# Editing a minibinder against a LuxR family regulator

A phenylalanine on one of the target's helices lies where a helix and a strand of the binder meet. The target is a LuxR family transcriptional regulator from Enterobacteriaceae, possibly just one domain, and the binder has 63 residues. All structures and outcomes here are model predictions, not experimental findings.

Target sequence: MTVSQTFMVITYDTFLRQSIYVLMKEIRCENRTCFIDVDSFSSLSELRDTLYHISKDDNVRTIFISRGLWISQVILSEFDLSMYDDLNKWQYLISIAKLNSVHNVIERIEFFKDLKGMSQHEVKTIQSLKLSGNIILAAKKSGVSYKNFLRRTHALARRYNLKNTASLHFFIHKFNK

Starting binder: MKKIIFPYKLSYSLVKFQAYFYAERLKLNNGEKVKVKIINDNEVAVYLKTKDGEEYEYIFKKE

Structure prediction before any mutation:
Amino acid sequence: MTVSQTFMVITYDTFLRQSIYVLMKEIRCENRTCFIDVDSFSSLSELRDTLYHISKDDNVRTIFISRGLWISQVILSEFDLSMYDDLNKWQYLISIAKLNSVHNVIERIEFFKDLKGMSQHEVKTIQSLKLSGNIILAAKKSGVSYKNFLRRTHALARRYNLKNTASLHFFIHKFNK
Amino acid sequence: MKKIIFPYKLSYSLVKFQAYFYAERLKLNNGEKVKVKIINDNEVAVYLKTKDGEEYEYIFKKE
């Protein structure tokens, strides 16, 4: 008898977990699959550490899921699943052999958390935001004009795929740990 | 209570998927007052209570 579970779901969200369980009753899936709701993690470090652990098992493919919250907005793309994608996309992506690499997501975490590959003034801007809970104070400590600091933070917000500077500042303090 | 029925020509498992998925979207958009209830072998209900006290029942039904 081969009744062992061929998939696992990493999420604290009950509705998402249940939706995947009922969907997988209908899908013939040959690959062992790990569904990861990145928005169930409290920080980029927590997610990265989990991904390192998962990457040790070469026999498990990973499917990343966005619930449209903070972490997924920054590190996932249109090529990952979301709670706003339709049933056909979910069935398609689950049915194909491999779509995403855990290593690609880890690289994105390192870029946004550890600032790996960012310019010198981008690094300084992020560091100023980390040091202050107030953007006016962060600008003052940065050594550039408030206008220039705002322009730099707006540009970084776009790199992080966030709406505005307030969202960037919140993300840096809440999730960039 | 406002009642809205979504009929599907899908297996019951996929009807349940639609219900849980819709419930999650409601929760993400409206916050905390969403519940899912299995009614019978063909129907799943999703209940939403808004901040204003309006109540919705969404029936996901296998045809």
């Amino acid at each position: 008898m081969t009744v062992s579970q061929t998939f696992m779901v990493i999420t604290y969200d009950t509705f998402l977990r249940q939706s995947i369980y009922v969907l997988m009753k209908e899908i013939r899936c040959e690959n062992r699959t790990c569904f990861i709701d990145v928005d169930s993690f409290s920080s980029l470090s927590e997610l990265r550490d989990t991904l390192y652990h998962i990457s040790k098992d070469d026999n498990v493919r990973t499917i990343f899921i966005s619930r449209g919250l903070w972490i997924s907005q920054v590190i996932l793309s249109e090529f990952d699943l979301s709670m706003y994608d339709d049933l056909n996309k979910w069935q398609y992506l689950i049915s194909i052999a491999k779509l995403n690499s855990v290593h690609n997501v880890i690289e994105r975490i390192e870029f946004f958390k550890d600032l790996k590959g960012m310019s010198q003034h981008e690094v300084k801007t992020i560091q100023s935001l980390k040091l202050s809970g107030n953007i006016i104070l962060a600008a003052k400590k940065s050594g550039v004009s408030y206008k220039n600091f705002l322009r730099r933070t707006h540009a970084l917000a776009r790199r992080y795929n966030l709406k505005n500077t307030a969202s960037l500042h919140f993300f840096i303090h809440k999730f960039n740990k | 209570m406002k009642k809205i029925i979504f009929p599907y020509k899908l297996s019951y498992s996929l009807v349940k998927f639609q219900a849980y998925f819709y419930a999650e979207r409601l929760k993400l958009n409206n916050g905390e007052k969403v519940k899912v209830k299995i009614i019978n072998d063909n129907e799943v209900a999703v209940y939403l209570k808004t901040k204003d006290g309006e109540e919705y029942e969404y029936i996901f039904k296998k045809e």

That phenylalanine, the target's Phe15, belongs to a greasy surface that includes Met83, Leu87 and Trp90, bordered by charged Asp13, Lys25, Glu26 and Arg67. The binder lays its first helix across it. Each step edits the template, the best design so far. Edited residues are the binder's and lie in that helix unless stated otherwise.

## Step 1: F17Y, E24R

Phe17 packs against the target's Ser19, Leu23, Leu87 and Trp90, while Glu24 forms a salt bridge with its Arg67. Against the template, predicted binding is weaker.

The binder relocates, with Tyr17 hydrogen-bonding to the target's Thr50 and Arg24 pairing with its Glu46. A hydroxyl in a greasy patch or a positive charge facing Arg67 could each disfavor the original site.

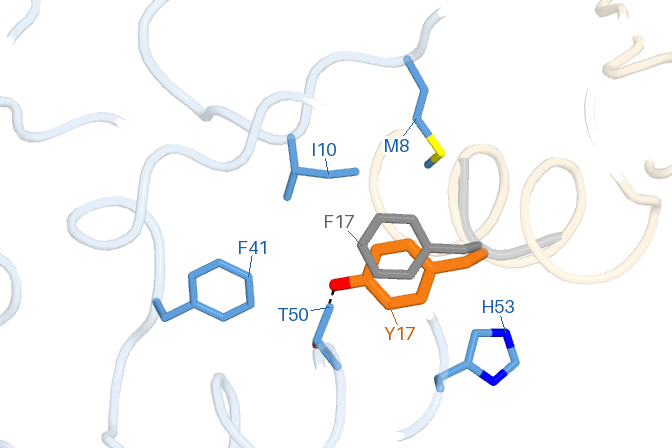
F17Y near target Ile10, Thr50 and His53, with the old binder laid onto the new pose (old side chain gray, new orange, target blue). The close-ups each come from a single predicted structure, whose polar contacts are dashed; the text counts only contacts that most of the models share.

## Step 2: K16E, E24F

Lys16 rests on the target's Val22, near its like-charged Lys25. Glu24 pairs with the target's Arg67 but also sits near its acidic Asp13. Together, the edits enhance predicted binding.

Glu16 keeps the Val22 contact, and Phe24 spreads over the target's Asp13, Phe15, Leu16, Arg67 and Met83. Removing two repulsions and adding packing probably outweighs the lost salt bridge. This design becomes the template.

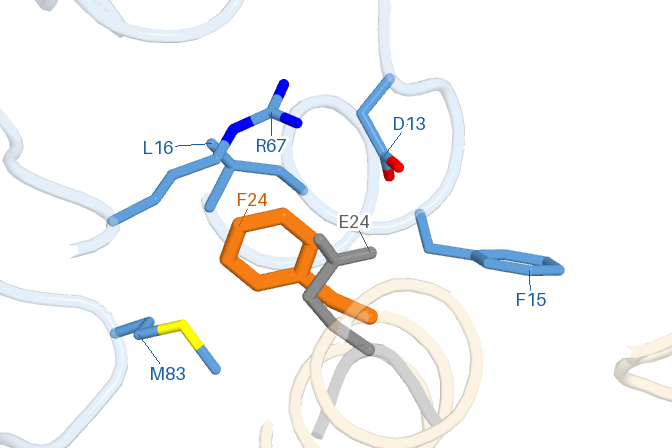
E24F beside target Asp13, Phe15, Leu16, Arg67 and Met83.

## Step 3: L14V, F21Y, L28N, V34E

Leu14 touches the target's Glu26 and Leu87, Phe21 its Met83 and Trp90, Leu28 its Arg67 and Met83, and the strand residue Val34 its Phe15. Predicted binding goes down sharply.

No reliable placement emerges. Three nonpolar contacts turn more polar at once, which may be costly to bury.

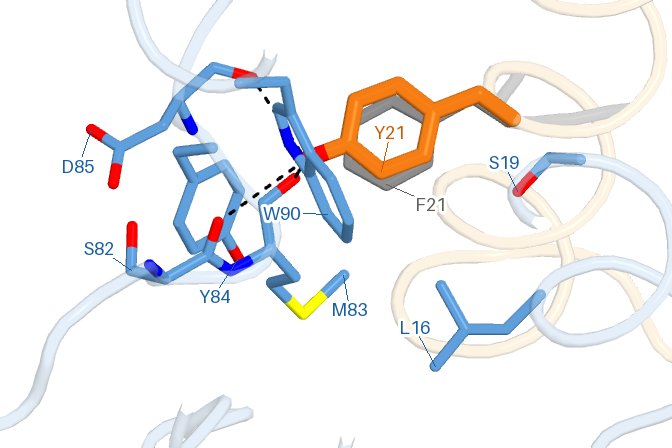
F21Y with target Leu16, Ser19, Met83 and Trp90.

## Step 4: S13D, K27R

Ser13 lies against the target's Glu26, and Lys27 against its Phe15. The computed complex shows little difference, so the template stays.

Arg27 adds a salt bridge to the target's Asp13 and a hydrogen bond to its Thr14. The binder's new Asp13 reaches the target's Lys25 but also sits close to its Glu26, so attraction and repulsion may cancel.

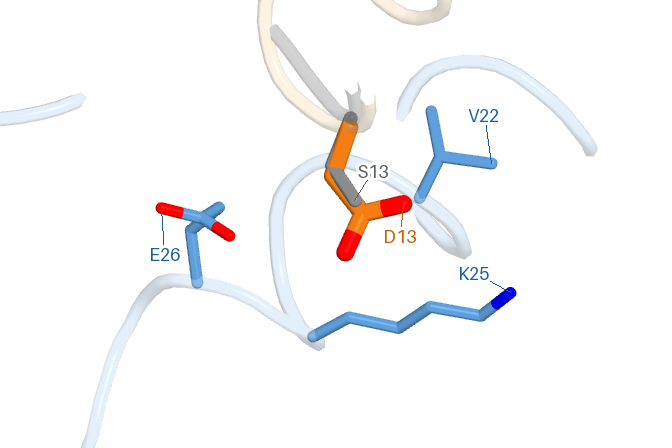
S13D near target Val22, Lys25 and Glu26.

## Step 5: S13D, Y20V

Ser13 touches the target's Glu26, and Tyr20 covers its Gln18 and Ser19. The pair is predicted to bind far more weakly than the template.

The model cannot settle on a pose. Since S13D was tolerated in step 4, suspicion falls on valine, which is shorter than tyrosine and less suited to helices.

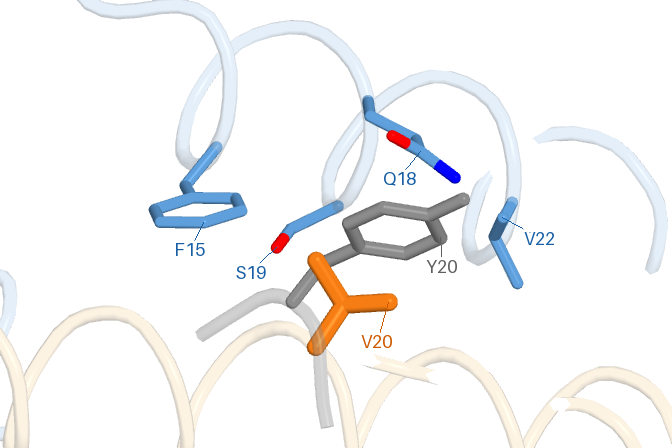
Y20V by target Phe15, Gln18, Ser19 and Val22.

## Step 6: S11N, S13K, F24Q, R25I

Ser11, in a loop, hydrogen-bonds to the target's Glu26, which Ser13 also touches. Phe24 and Arg25 both meet the target's Met83. These edits greatly diminish predicted binding.

With no dependable structure, the cause is unclear, though both the hydrogen bond and the ring's packing are at risk.

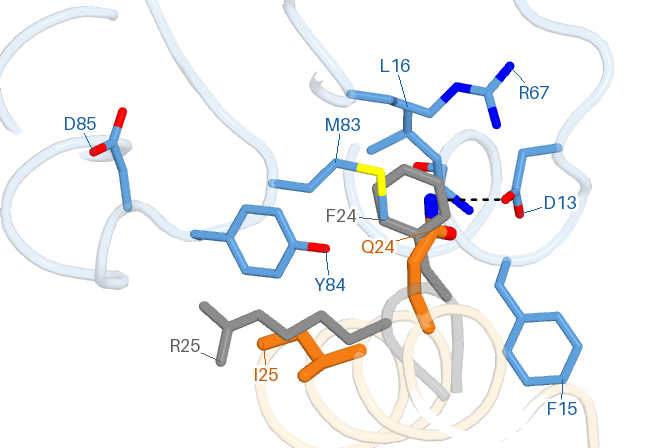
F24Q and R25I near target Phe15, Arg67, Met83 and Tyr84.

## Step 7: F21M, V34Q

Phe21 contacts the target's Leu16, Ser19, Met83 and Trp90, and Val34, on the strand, contacts its Phe15. Modelled binding drops steeply.

The binder's position becomes uncertain. Flexible methionine may fit less snugly, or polar glutamine may be a poor cover for Phe15.

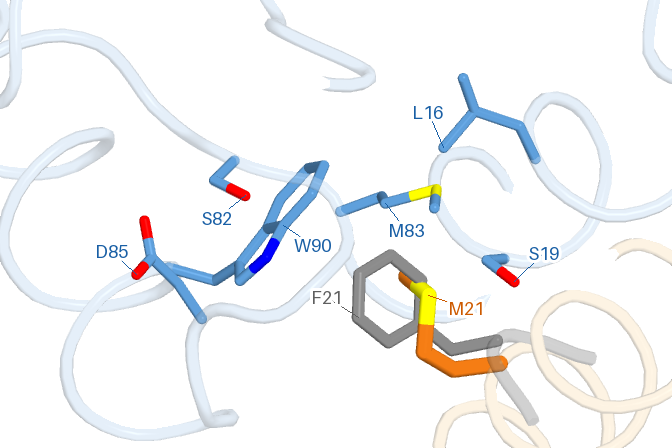
F21M among target Leu16, Ser19, Met83 and Trp90.

## Step 8: L14M, Y20H, A23K, F24L

Leu14 touches the target's Glu26 and Leu87, Tyr20 its Gln18 and Ser19, and both Ala23 and Phe24 its Phe15. The predicted result is a large loss.

No trustworthy pose appears. A long lysine replacing alanine may crowd Phe15, but the edits cannot be separated.

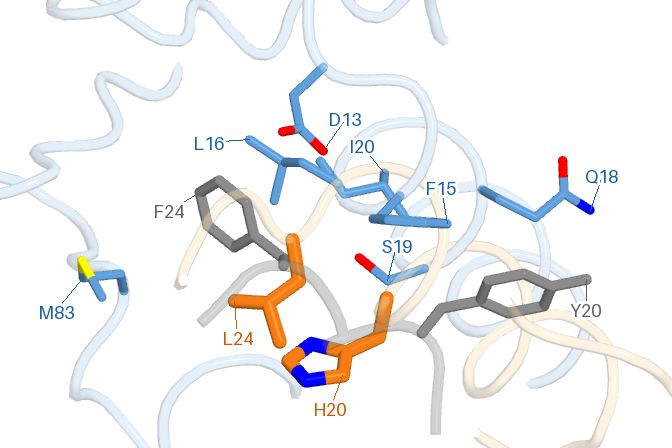
F24L and Y20H laid onto the earlier design's pose, near target Phe15, Gln18, Ser19 and Met83.

## Step 9: Q18R, F21R, N29P, K35P

Phe21 packs on the target's Met83 and Trp90. The others make only glancing contact: Gln18 with the target's Leu87, Asn29 with its Met83 and Tyr84, and the strand's Lys35 with its Phe15. Predicted binding is much weaker than the template's.

The complex is left unresolved. Arg21 brings charge to a greasy patch, and prolines can disrupt both helix and strand.

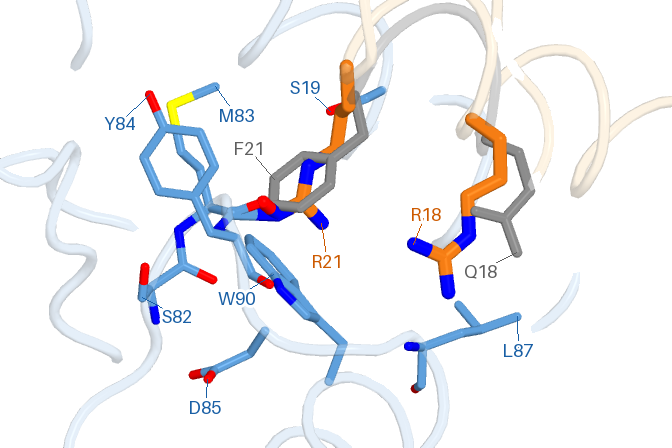
F21R and Q18R near target Met83, Asp85, Leu87 and Trp90.

## Step 10: L10V, Q18M, F24N

The loop residue Leu10 packs on the target's Leu87, which Gln18 only grazes. Phe24 spans the target's surface from Asp13 to Met83. The edits strongly reduce computed binding.

Met18 reaches Leu87, but Val10 loses it. Asn24 hydrogen-bonds to the target's Asp13, while the binder's Phe17 leaves Trp90 and its Phe21 leaves Leu16 and Ser19. The new bond seems poor compensation for the lost packing.

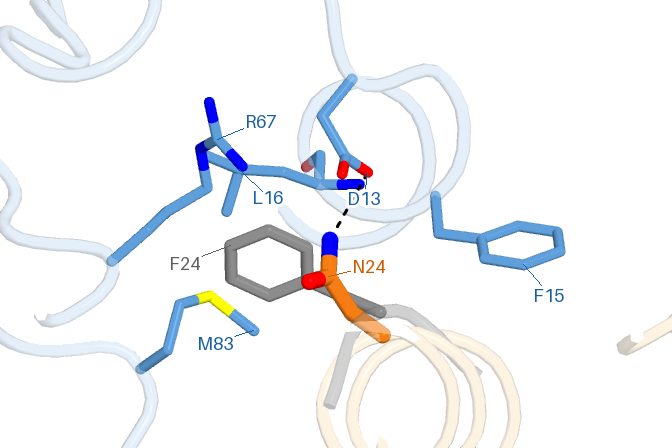
F24N beside target Asp13, Phe15 and Met83.

## Step 11: L10R, F21T

Leu10 touches the target's Leu87, and Phe21 its Leu16, Ser19, Met83 and Trp90. Expected binding falls a long way.

Arg10 finds no stable partner, Thr21 merely brushes Ser19, and the binder's Ser11 loses its hydrogen bond. Threonine is probably too small to fill this space.

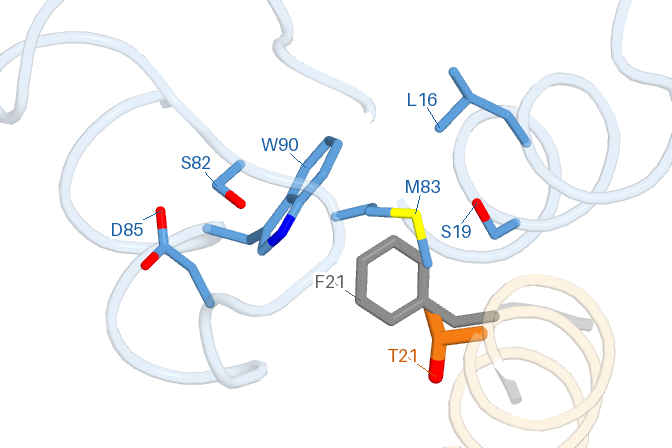
F21T with target Ser19, Met83 and Trp90.

## Step 12: E16I, F24H

Glu16 rests on the target's Val22, and Phe24 on a patch including its Phe15 and Met83. The model predicts a heavy loss.

It offers no firm pose to explain why. Isoleucine removes a charge that may suit the target's Lys25, and histidine brings a more polar ring.

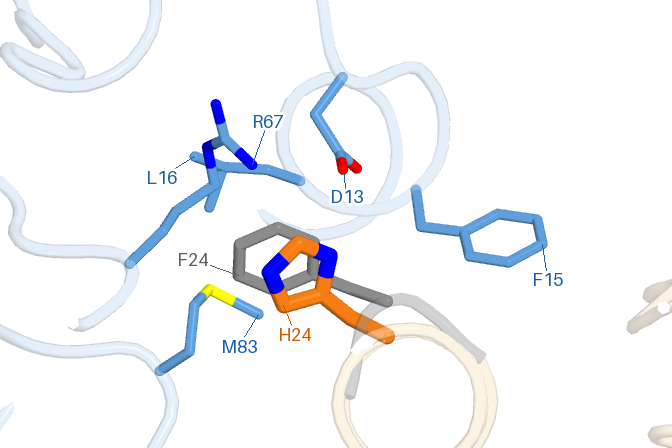
F24H near target Asp13, Phe15, Arg67 and Met83.

## Step 13: E16D, L28F

Glu16 touches the target's Val22, and Leu28 its Arg67 and Met83. Compared with the template, predicted binding is far weaker.

Asp16 keeps Val22, and Phe28 even adds the target's Leu69, although the binder's Ser11 loses its bond to Glu26. These contacts hardly explain so large a drop.

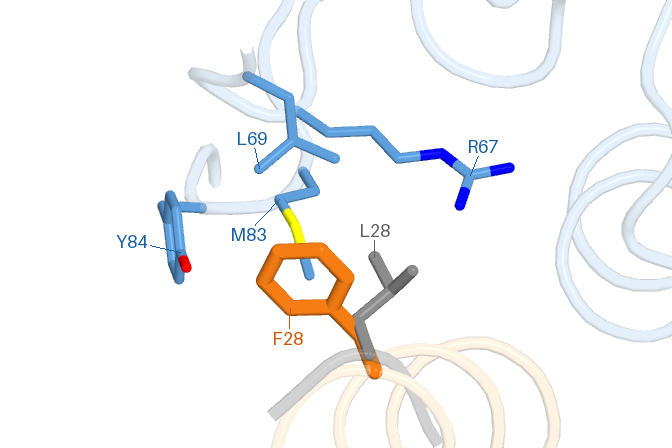
L28F against target Arg67, Leu69 and Met83.

## Step 14: S13D, L14E, F21L, F24A

Ser13 and Leu14 touch the target's Glu26, with Leu14 also on its Leu87. Phe21 and Phe24 flank its Met83. Predicted binding is enhanced, and this becomes the template.

Glu14 keeps Leu87 and hydrogen-bonds to the target's Gln91, though it and the binder's Asp13 both lie near acidic Glu26. Leu21 retains the target's Ser19, Met83 and Trp90, while Ala24 keeps only Phe15. The binder's Tyr20, Arg25 and Leu28 regain the target's Phe15, Tyr84 and Leu69, respectively. Smaller central side chains may let the helix seat better, but no edit can be credited alone.

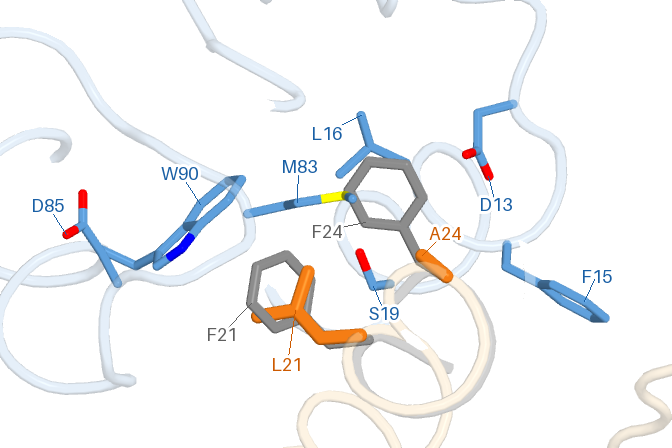
F21L and F24A near target Phe15, Ser19, Met83 and Trp90.

## Step 15: Q18L, K27R, N29K

Gln18 grazes the target's Leu87, Lys27 packs on its Phe15, and Asn29 hydrogen-bonds to its Tyr84. Modelled binding goes up, giving a new template.

Leu18 still only grazes Leu87, and Lys29 makes no lasting contact. Arg27 keeps Phe15 and adds a salt bridge to the target's Asp13 and a hydrogen bond to its Thr14. These could explain the gain, but they brought no net benefit in step 4, so context or the accompanying edits may matter.

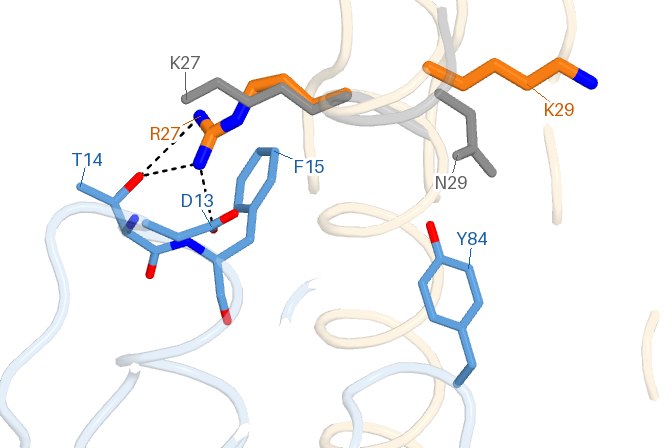
K27R and N29K with target Asp13, Thr14, Phe15 and Tyr84.

## Step 16: S11F, A23S, R25Y

Ser11 hydrogen-bonds to the target's Glu26, and Ala23 touches its Phe15. Arg25 packs on the target's Met83 and Tyr84 and hydrogen-bonds to the Met83 backbone. The predicted consequence is a severe loss.

No convincing pose remains, perhaps because both bonding side chains are gone.

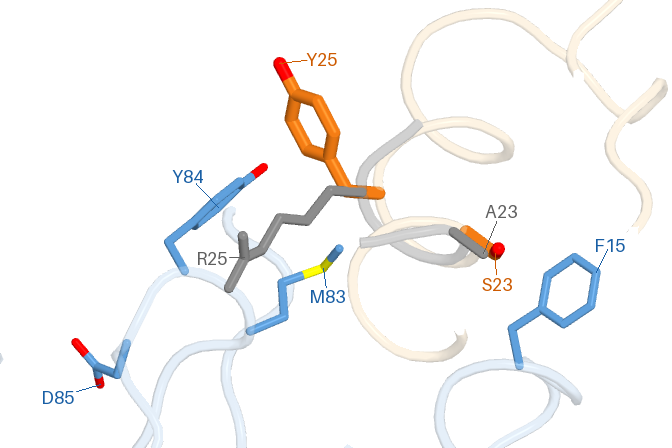
R25Y and A23S near target Phe15, Met83 and Tyr84.

## Step 17: E14L, L21F, A24V, L28F

Glu14 bonds to the target's Gln91, Leu21 meets its Ser19, Met83 and Trp90, Ala24 its Phe15, and Leu28 its Leu69 and Met83. The variant is predicted to be much weaker than the template.

Val24 gains the target's Leu16 and Met83, and Phe28 keeps the same partners. However, Leu14 cannot bond to Gln91, Phe21 misses Ser19, and the binder's Leu10 leaves Leu87. Added bulk may shift the helix.

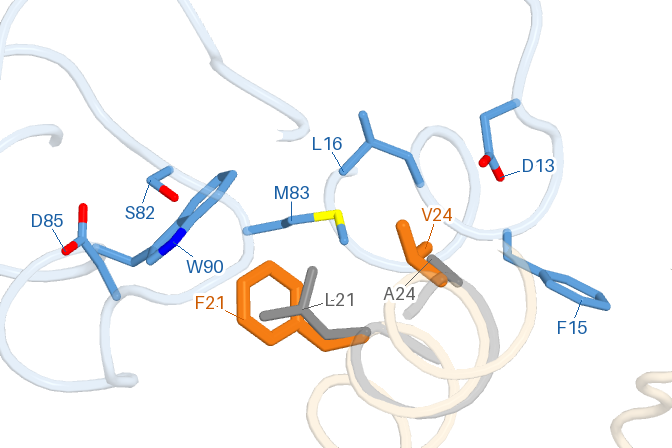
L21F and A24V beside target Phe15, Leu16, Met83 and Trp90.

## Step 18: V34R, K35Y, V36M

On the strand, Val34 and Val36 pack against the target's Phe15, while Lys35 skims it. The edits markedly diminish predicted binding.

The Phe15 contacts persist. Arg34 now pairs with the target's Asp13, while the binder's Arg27 loses both that salt bridge and its bond to Thr14. The arginines may compete for one partner.

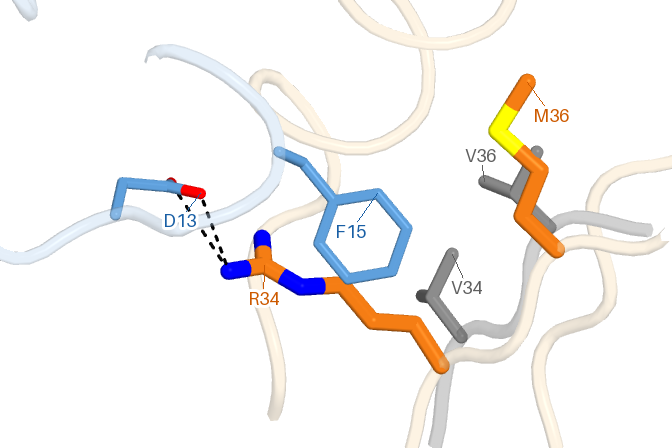
V34R and V36M near target Asp13 and Phe15.

## Step 19: E14L, E16L, L21F, R27K

Glu14 bonds to the target's Gln91, Glu16 touches its Val22, Leu21 its Ser19, Met83 and Trp90, and Arg27 bonds to its Asp13 and Thr14. Predicted binding goes down.

The new side chains keep much of the packing, but the bonds to Gln91, Asp13 and Thr14 disappear, and the binder's Leu10 again leaves Leu87. Losing these peripheral contacts probably contributes.

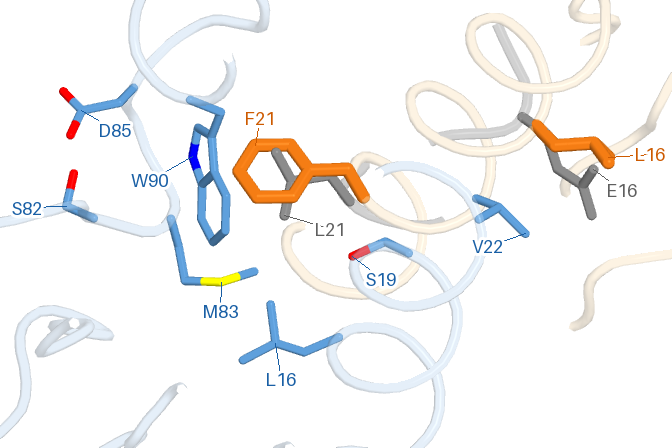
L21F and E16L with target Ser19, Val22, Met83 and Trp90.

## What this target wants

The best design comes from step 15. It carries S13D, L14E, K16E, Q18L, F21L, E24A, K27R and N29K, has a confidently modelled interface, and is predicted to bind far better than the start.

Final binder: MKKIIFPYKLSYDEVEFLAYLYAARLRLKNGEKVKVKIINDNEVAVYLKTKDGEEYEYIFKKE

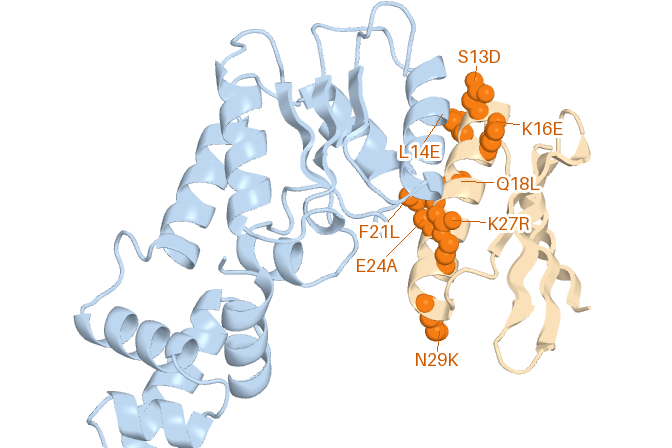
The final complex, with the target pale blue, the binder pale orange and side chains changed from the start as orange spheres.

The predictions favor a nonpolar center that is not overfilled. The binder's Phe17 and Leu21 cover the target's Trp90, Leu10 meets its Leu87, and Leu28 meets its Leu69 and Met83. The binder's Tyr20, Ala23, Ala24, Val34 and Val36 surround the target's Phe15. Position 24 appears to depend on its neighbors, with phenylalanine favored alongside Phe21 and alanine alongside Leu21.

At the rim, the predictions favor polar side chains with specific partners. The binder's Ser11, Glu14 and Arg25 bond to the target's Glu26, Gln91 and Met83 backbone, respectively, and Arg27 bonds to its Asp13 and Thr14. Glutamate at binder position 16 avoids repelling the target's Lys25.

The models disfavor designs with polar residues at binder positions 17, 21, 24 or 34, phenylalanine at 28, or replacements for Ser11 or Tyr20. Because every step combines edits, these preferences describe combinations more securely than single residues.